User: The target is a bacterial thioredoxin-like fold domain-containing protein, possibly just one domain of it: MKIELYRTILCPRCLLVSRALQKIVAHSPHLELETIEVATNLMRTRKAGIKTVPTIKIGNDVLTGLILTPRMIHRFIEKHLQDNDSGPT
The starting binder is a nanobody: QVQLVETGGGLVQAGGSLRLSCVASGGTFIIENEGWFRQAPGKERDFVAGIVLPDGRLYYQDSVKGRFTISRDNAKNTVYLQMNSLKPEDTAVYYCKAYLKLSPYDPDYTNVWGRGTLVTVSS

The two are predicted to dock like this:
């Protein structure tokens, strides 16, 4: 399952979200994290409909907000594992 | 610079076996997990099997459970995929992927991909 993080390097809250996602992916080889730097990917960000950072995108679904807690991130990922495919064991 | 090189692909009849190897080399790095992905013509790249290095936990796509086995030789920095009871549906380019840090002091992980190796299963 592919997870996209839209962020900027000048965003401290984005760093916290990035670190939480990286820890999850480190233990989950079936997950792939791609980090999109918005400042150098303006067209891709606009086409994806992303208006704020940090934003986590899985397929067509997004999770965004001023504060994205690890619990919110875990719940968002688990929702899509159940919806898209049974995870490997 | 870190490189992953896959070997062992080829043509095999349905019901046959192949063993894929992926060697990681090129400086200092710390691998957190490794895995195999595959891409059939006209399809997206899909997860096949993975291993989490600290605890040895194994992951398999449901369609390959019982037929494929992932293993690792830590001394050689080599991950293997033993593929048994191969089916025409297993035909794809197989990619090795590692999720790693370049040093223990680097807070960031990166993905490194191999070039891929073609597996063709004829009926």
């Amino acid at each position: 399952m592919k997870i996209e993080l839209y962020r900027t390097i000048l965003c401290p809250r984005c760093l916290l979200v990035s670190r939480a996602l990286q820890k999850i992916v480190a233990h989950s080889p079936h997950l792939e994290l791609e980090t999109i730097e918005v400042a150098t990917n303006l067209m891709r960000t606009r086409k994806a409909g992303i208006k704020t950072v940090p934003t986590i995108k899985i397929g067509n679904d997004v999770l965004t907000g001023l504060i994205l807690t690890p619990r919110m991130i875990h719940r968002f990922i688990e929702k899509h594992l159940q919806d898209n495919d049974s995870g490997p064991t | 610079q870190v490189q992953l090189v896959e070997t062992g692909g080829g043509l095999v009849q349905a019901g046959g076996s192949l063993r894929l190897s992926c060697v990681a080399s090129g400086g200092t790095f710390i691998i957190e997990n490794e895995g195999w992905f595959r891409q059939a013509p006209g399809k997206e790249r899909d997860f096949v099997a993975g291993i989490v290095l600290p605890d040895g936990r194994l992951y398999y796509q449901d369609s390959v459970k019982g037929r494929f086995t992932i293993s690792r030789d830590n001394a050689k920095n080599t991950v293997y995929l033993q593929m048994n009871s191969l089916k025409p549906e297993d035909t794809a380019v197989y990619y090795c992927k590692a999720y790693l840090k370049l040093s223990p002091y680097d807070p960031d992980y990166t993905n490194v991909w191999g070039r891929g190796t073609l597996v063709t299963v004829s009926s």
Where does it sit on the target?

Expert: Every structure and binding outcome here is computed, with nothing measured. Numbering runs sequentially along each chain, without an antibody scheme.

The site centres on the end of a target helix, Gln22 to His27, and the following loop and strand. Binder Asn33 in CDR1 hydrogen-bonds to the backbone of target Val25 and Ala26, and Tyr99 in CDR3 rests against both. Binder Phe47, Val52 and Tyr59 gather around target Pro29, while CDR3 also reaches target Gln22 and Leu33. This design is the reference until a variant beats it.

User: How does mutating binder tyrosine 99 to lysine and tyrosine 109 to phenylalanine change binding?

Expert: It sharply erodes predicted binding. In the reference, Tyr99 covers target Val25 and Ala26, and Tyr109 lies against target Gln22, bonding to it through its own backbone. The variant has no reliable placement, and the two mutations' effects cannot be separated.

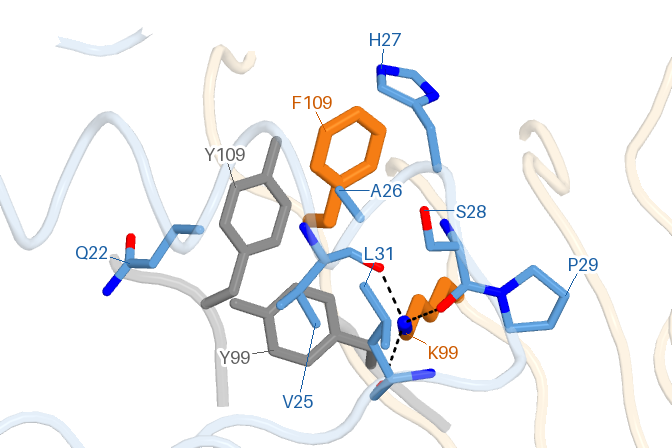
Tyrosine 99 to lysine and tyrosine 109 to phenylalanine near target Gln22, Val25 and Ala26, with old side chains gray, new ones orange and target residues blue. The close-ups each come from a single predicted structure, whose polar contacts are dashed; the description keeps to bonds found in a majority of the models.

User: Tell me plainly whether asparagine 33 to phenylalanine with tyrosine 59 to tryptophan helps or harms.

Expert: It harms predicted binding badly. Both original side chains hydrogen-bond to the target's backbone, Asn33 at Val25 and Ala26, and Tyr59 at His27. With both replaced, no convincing complex emerges, and either could be responsible.

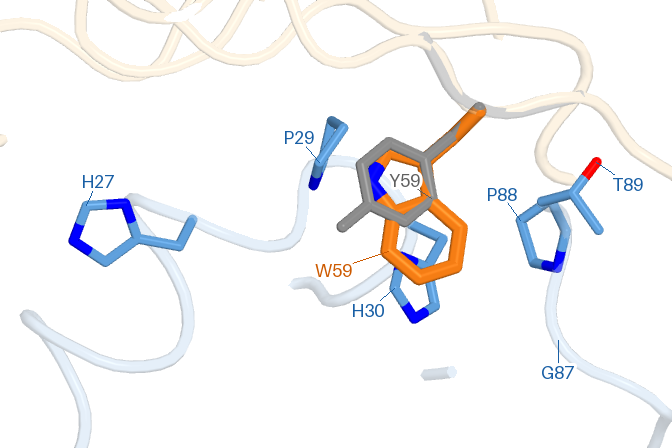
Tyrosine 59 to tryptophan, overlaid on the reference pose, near target His27, Pro29 and His30.

User: With asparagine 33 to phenylalanine alone, would you call the binder stronger or weaker?

Expert: Much weaker in the prediction, with no dependable pose. Asparagine's amide can donate hydrogen bonds to the carbonyls left exposed where a helix ends. Phenylalanine cannot, and its ring is probably too bulky beside target Pro29.

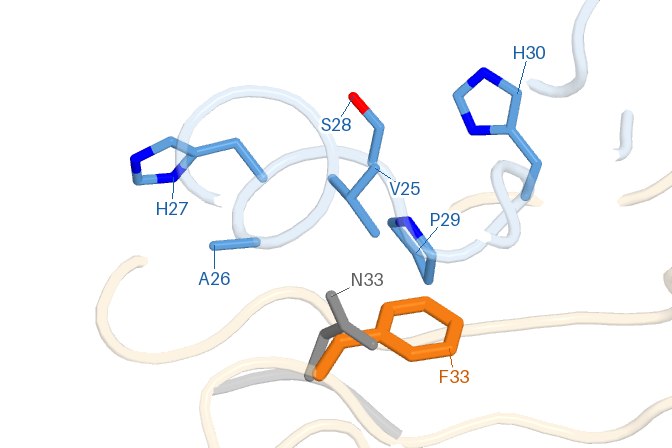
Asparagine 33 to phenylalanine, overlaid on the reference pose, near target Val25, Ala26 and Pro29.

User: What do glycine 50 to aspartate and leucine 58 to glutamate do to binding?

Expert: They are predicted to erode it severely. Gly50 only grazes target Pro29, as Leu58 does target Thr89, yet the variant cannot be placed with confidence. Aspartate may crowd a space that glycine leaves open, though this pair does not isolate it.

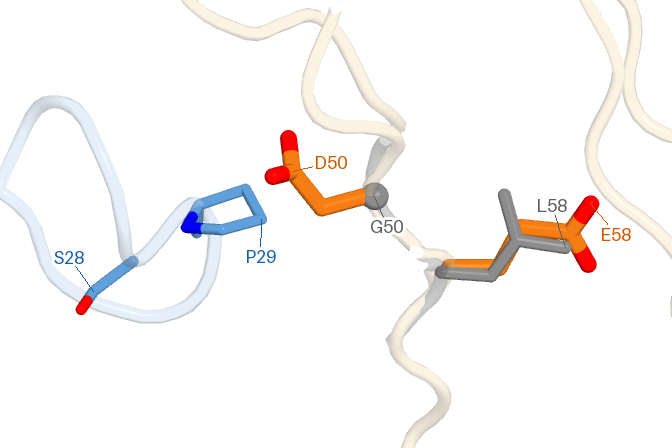
Glycine 50 to aspartate and leucine 58 to glutamate, overlaid on the reference pose, with target Ser28 and Pro29.

User: Does tyrosine 99 to glutamine help or harm?

Expert: It greatly harms modelled binding, leaving the pose uncertain. Tyrosine lays a broad ring against the small nonpolar target residues Val25 and Ala26. A flexible, polar glutamine probably cannot supply that surface.

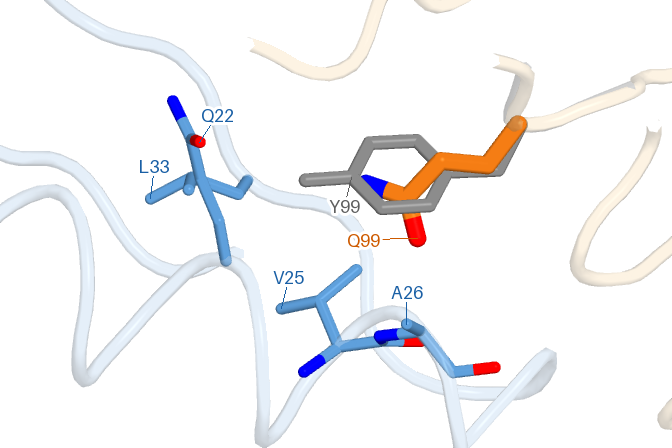
Tyrosine 99 to glutamine near target Val25 and Ala26.

User: Would leucine 58 to serine make a stronger or weaker binder?

Expert: Neither; predicted binding is comparable, so the reference stays. The faint touch on target Thr89 disappears, as does binder Tyr59's contact with target His30. This CDR2 side chain seems to contribute little.

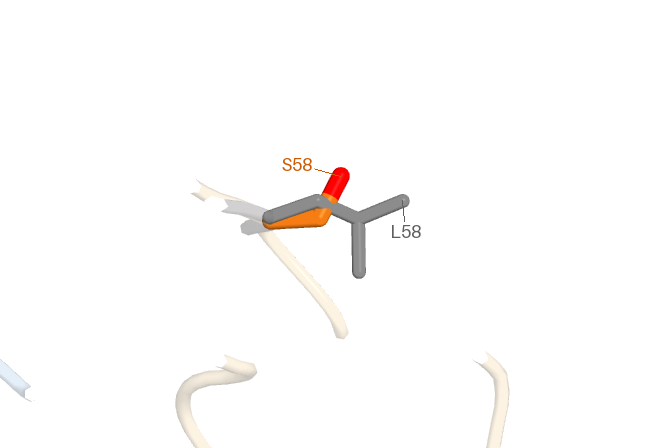
Leucine 58 to serine, with no target residue close enough to draw.

User: Explain briefly how binder glutamate 32 to lysine changes binding.

Expert: It boosts predicted binding, and this variant becomes the reference. Either side chain rests on target Ala26 from CDR1, while elsewhere binder Leu58 gains a backbone-to-backbone hydrogen bond with target Thr89. The charge reversal may help, but the local contacts do not explain the gain.

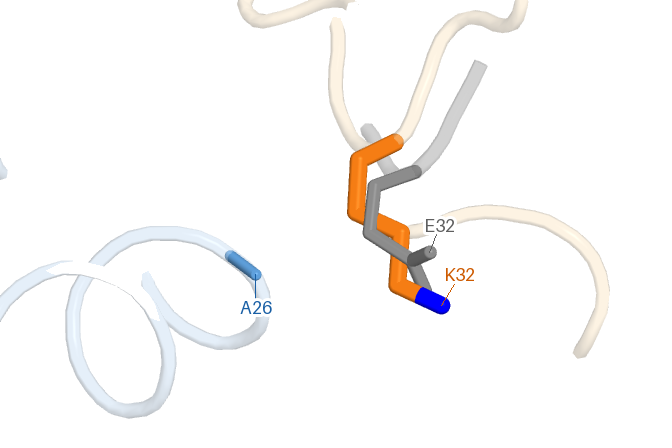
Binder glutamate 32 to lysine beside target Ala26.

User: Is tyrosine 109 to asparagine a help or a harm?

Expert: A help, by the prediction, and it joins Lys32 in the reference. Asn109 keeps the backbone hydrogen bond to target Gln22 and adds one from its side chain, suggesting that a small amide suits this polar partner. Nearby, binder Pro107's backbone now bonds to Gln22 too, and binder Asp108 forms a salt bridge with target Arg7. Binder Leu58 and Tyr60 lose their links to target Thr89, apparently an affordable trade.

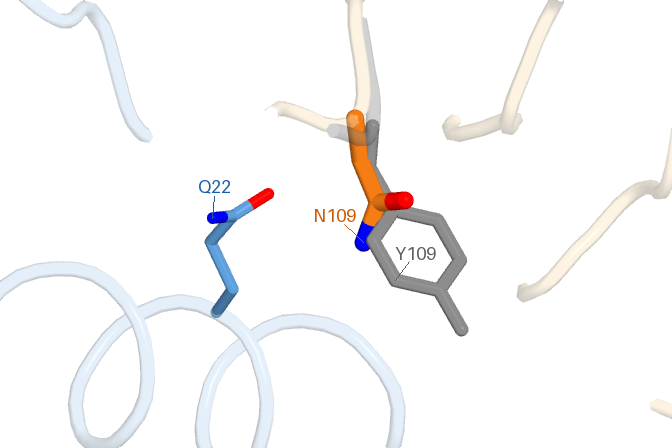
Tyrosine 109 to asparagine beside target Gln22.

User: Is the binder stronger or weaker with asparagine 33 to methionine?

Expert: Far weaker, as computed, with no trustworthy placement. Methionine is more flexible than phenylalanine, but it too lacks the amide that bonds to target Val25 and Ala26. Flexibility seems to be no substitute.

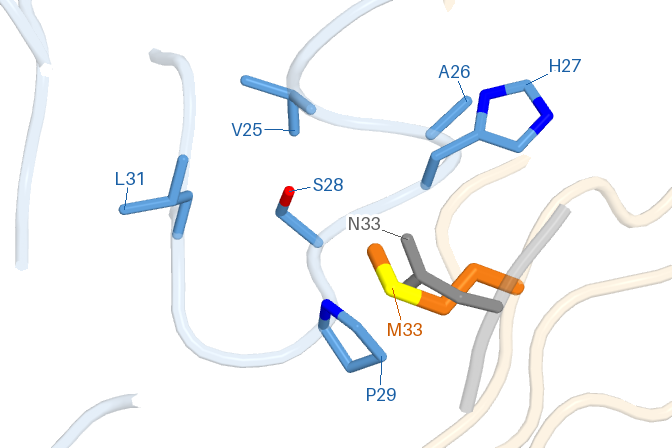
Asparagine 33 to methionine near target Val25, Ala26 and Pro29.

User: How does asparagine 111 to aspartate affect binding?

Expert: It erodes predicted binding. Asn111 in CDR3 hydrogen-bonds to the backbone of target Leu33, whereas aspartate only brushes that residue and target Glu32. It has a similar shape but cannot donate a hydrogen bond, and the neighbouring acid may repel it. Binder Pro107 also loses its bond to target Gln22. New contacts from binder Phe37 and Arg45 to target Glu32, and binder Lys97 to target Leu31, do not compensate.

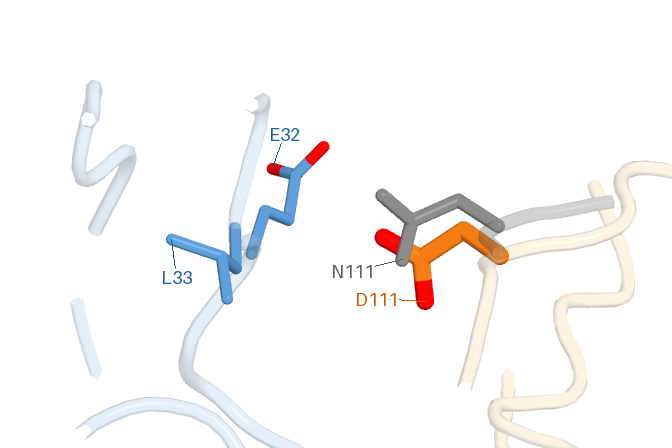
Asparagine 111 to aspartate beside target Glu32 and Leu33.

User: Plainly, does lysine 32 to tyrosine help or harm?

Expert: Neither, really, in the prediction, so Lys32 stays. Tyrosine touches target Ala26 just as lysine does, and a new hydrogen bond from binder Lys97 to the backbone of target Leu31 brings no clear benefit. Position 32 apparently does not require a positive charge.

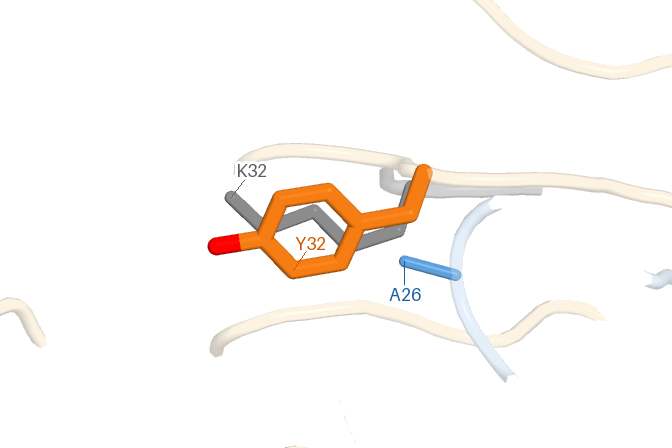
Lysine 32 to tyrosine beside target Ala26.

User: If tyrosine 59 to tryptophan and proline 107 to isoleucine are combined, is the result stronger or weaker?

Expert: Stronger, as modelled, and both enter the reference. Trp59 gives up tyrosine's hydrogen bond to target His27, but its larger ring stays on Pro29 and His30 and reaches Ser86, Gly87 and Pro88 in the target's tail. Ile107 keeps the backbone bond to target Gln22 and adds nonpolar contact with target Ile9, although binder Asn109 sits less snugly against Gln22.

Either mutation could supply the gain. Tryptophan is at least tolerated here, which fits Phe33 being enough to spoil the earlier pairing.

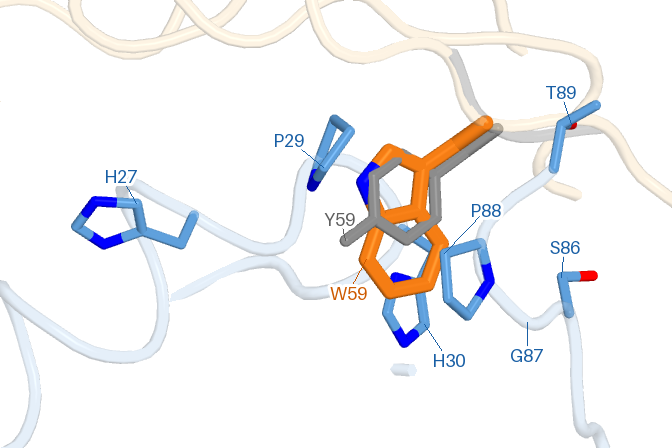
Tyrosine 59 to tryptophan near target Pro29, His30, Ser86, Gly87 and Pro88.

User: What happens to binding with leucine 58 to tryptophan and asparagine 109 to arginine?

Expert: It is predicted to fall. In the current reference, Leu58 again has a backbone hydrogen bond with target Thr89, while Trp58 makes no lasting contact. Arg109 preserves the backbone bond to target Gln22 but adds nothing. The lost bond may matter, though neither mutation is isolated.

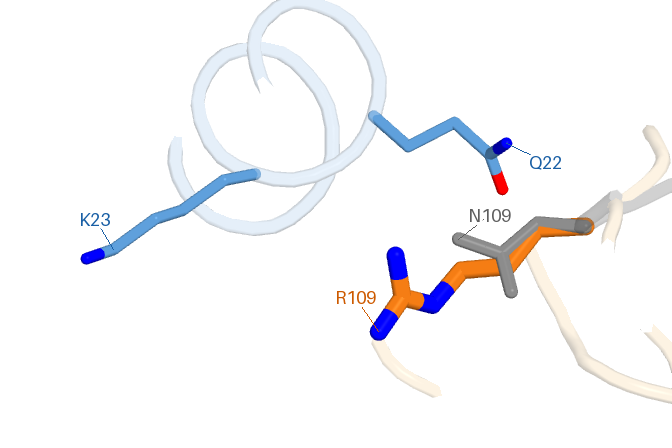
Asparagine 109 to arginine near target Gln22 and Lys23.

User: On this reference, does asparagine 33 to phenylalanine help or harm?

Expert: It harms computed binding severely, and again no credible pose appears. The contacts gained elsewhere seem unable to replace Asn33's hydrogen bonds to target Val25 and Ala26.

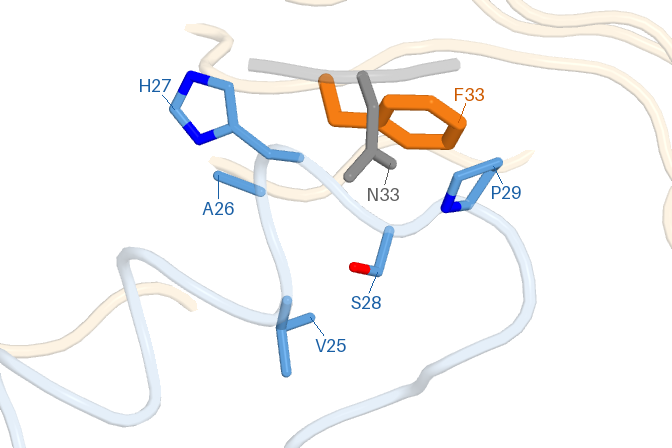
Asparagine 33 to phenylalanine near target Val25, Ala26 and Pro29.

User: Would you expect a stronger or weaker binder from tryptophan 59 to serine plus tyrosine 99 to serine?

Expert: The prediction is much weaker. Ser59 only skims target Pro29 and Thr89, and Ser99 has no consistent contact, probably because serine is too small to replace either ring. Binder Ile107 also loses its bond to target Gln22. Binder Arg57, Asp108 and Asn109 pick up contacts with target His27, Thr35 and Gln22 respectively, without making up the loss.

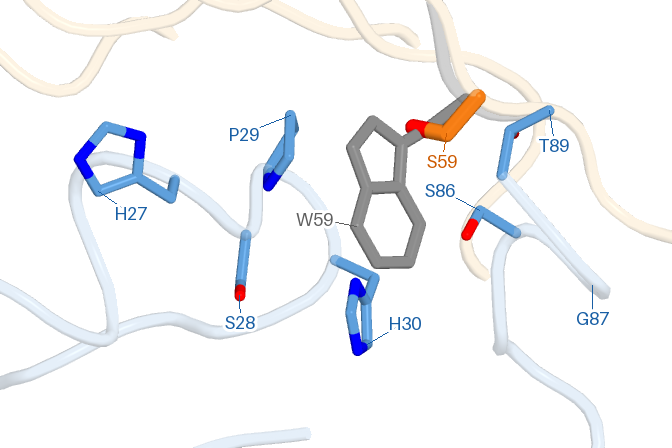
Tryptophan 59 to serine near target Pro29, His30 and Thr89.

User: How do lysine 97 to threonine and tyrosine 99 to asparagine change binding?

Expert: They erode predicted binding drastically, leaving no reliable pose. Lys97 in CDR3 has only glancing contact with target Leu31 and Glu32. Losing Tyr99's ring from target Val25 and Ala26 is the likelier cause, given the glutamine variant, but threonine may contribute.

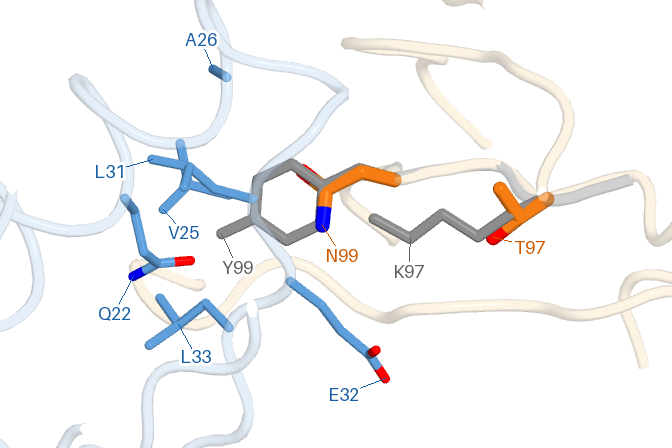
Lysine 97 to threonine and tyrosine 99 to asparagine, overlaid on the reference pose, near target Val25, Ala26, Leu31 and Glu32.

User: Tell me whether asparagine 33 to arginine helps or harms.

Expert: It harms expected binding greatly, and the placement becomes uncertain. Arginine can donate hydrogen bonds, but is probably too long to meet the backbone of target Val25 and Ala26 as asparagine does.

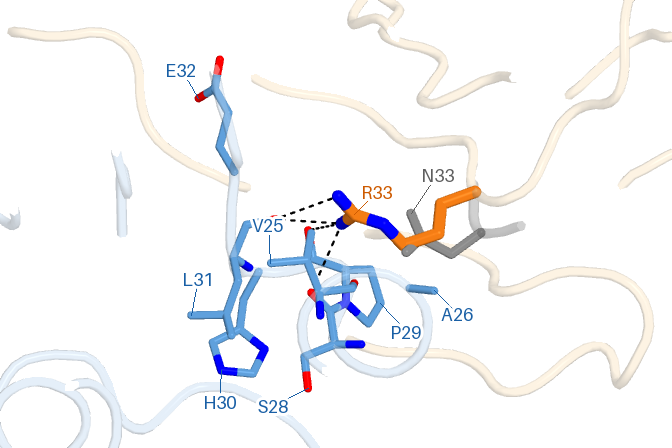
Asparagine 33 to arginine near target Val25, Ala26 and Pro29.

User: Does tyrosine 99 to aspartate give a stronger or weaker binder?

Expert: A far weaker one, in the prediction. Aspartate scarcely reaches target Val25 and Ala26, which tyrosine covers. A short, charged side chain appears poorly matched to this nonpolar patch.

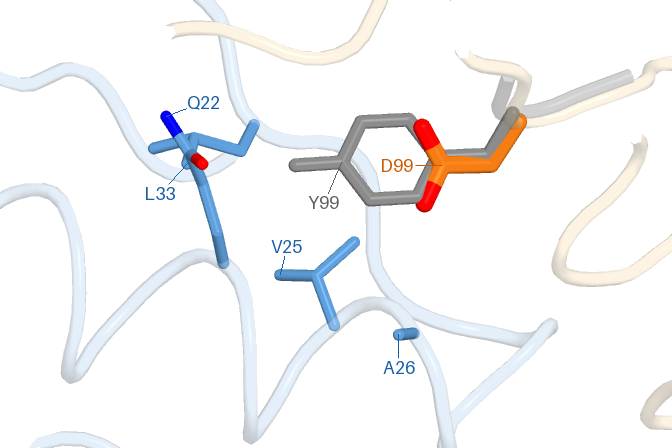
Tyrosine 99 to aspartate near target Val25 and Ala26.

User: Which design is best overall?

Expert: The one carrying glutamate 32 to lysine, tyrosine 59 to tryptophan, proline 107 to isoleucine and tyrosine 109 to asparagine. Its predicted binding is far better than the starting design's, and its interface is modelled with confidence.

Its sequence is: QVQLVETGGGLVQAGGSLRLSCVASGGTFIIKNEGWFRQAPGKERDFVAGIVLPDGRLWYQDSVKGRFTISRDNAKNTVYLQMNSLKPEDTAVYYCKAYLKLSPYDIDNTNVWGRGTLVTVSS

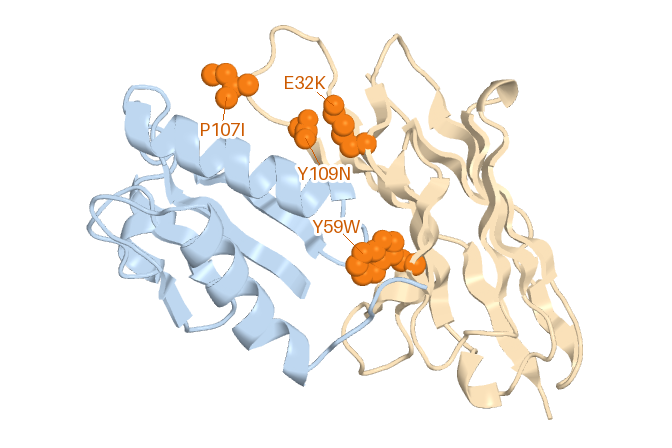
The whole final complex, with the target pale blue, the binder pale orange and side chains that differ from the start as orange spheres.

User: What does this target want from a binder?

Expert: The predictions favor short amides that bond to exposed target backbone: binder Asn33 at target Val25 and Ala26, and binder Asn111 at target Leu33. They also favor broad aromatic rings, with binder Tyr99 over the helix end and binder Trp59 between target Pro29, His30 and the tail.

Around target Gln22, they favor binder Asn109 over tyrosine, alongside Asp108, which pairs with target Arg7, and Ile107, which reaches target Ile9. The benefit of Ile107 and Trp59 is seen only in combination. Binder position 32 does comparably with lysine or tyrosine, and lysine beats glutamate.

They argue against long or bulky side chains at binder position 33, nonaromatic polar or charged ones at 99, and aspartate at 111. The acidic pair at 50 and 58 and the pairing of Trp58 with Arg109 are also disfavored. Above all, they favor keeping Asn33 and Tyr99 together at the end of the target's helix.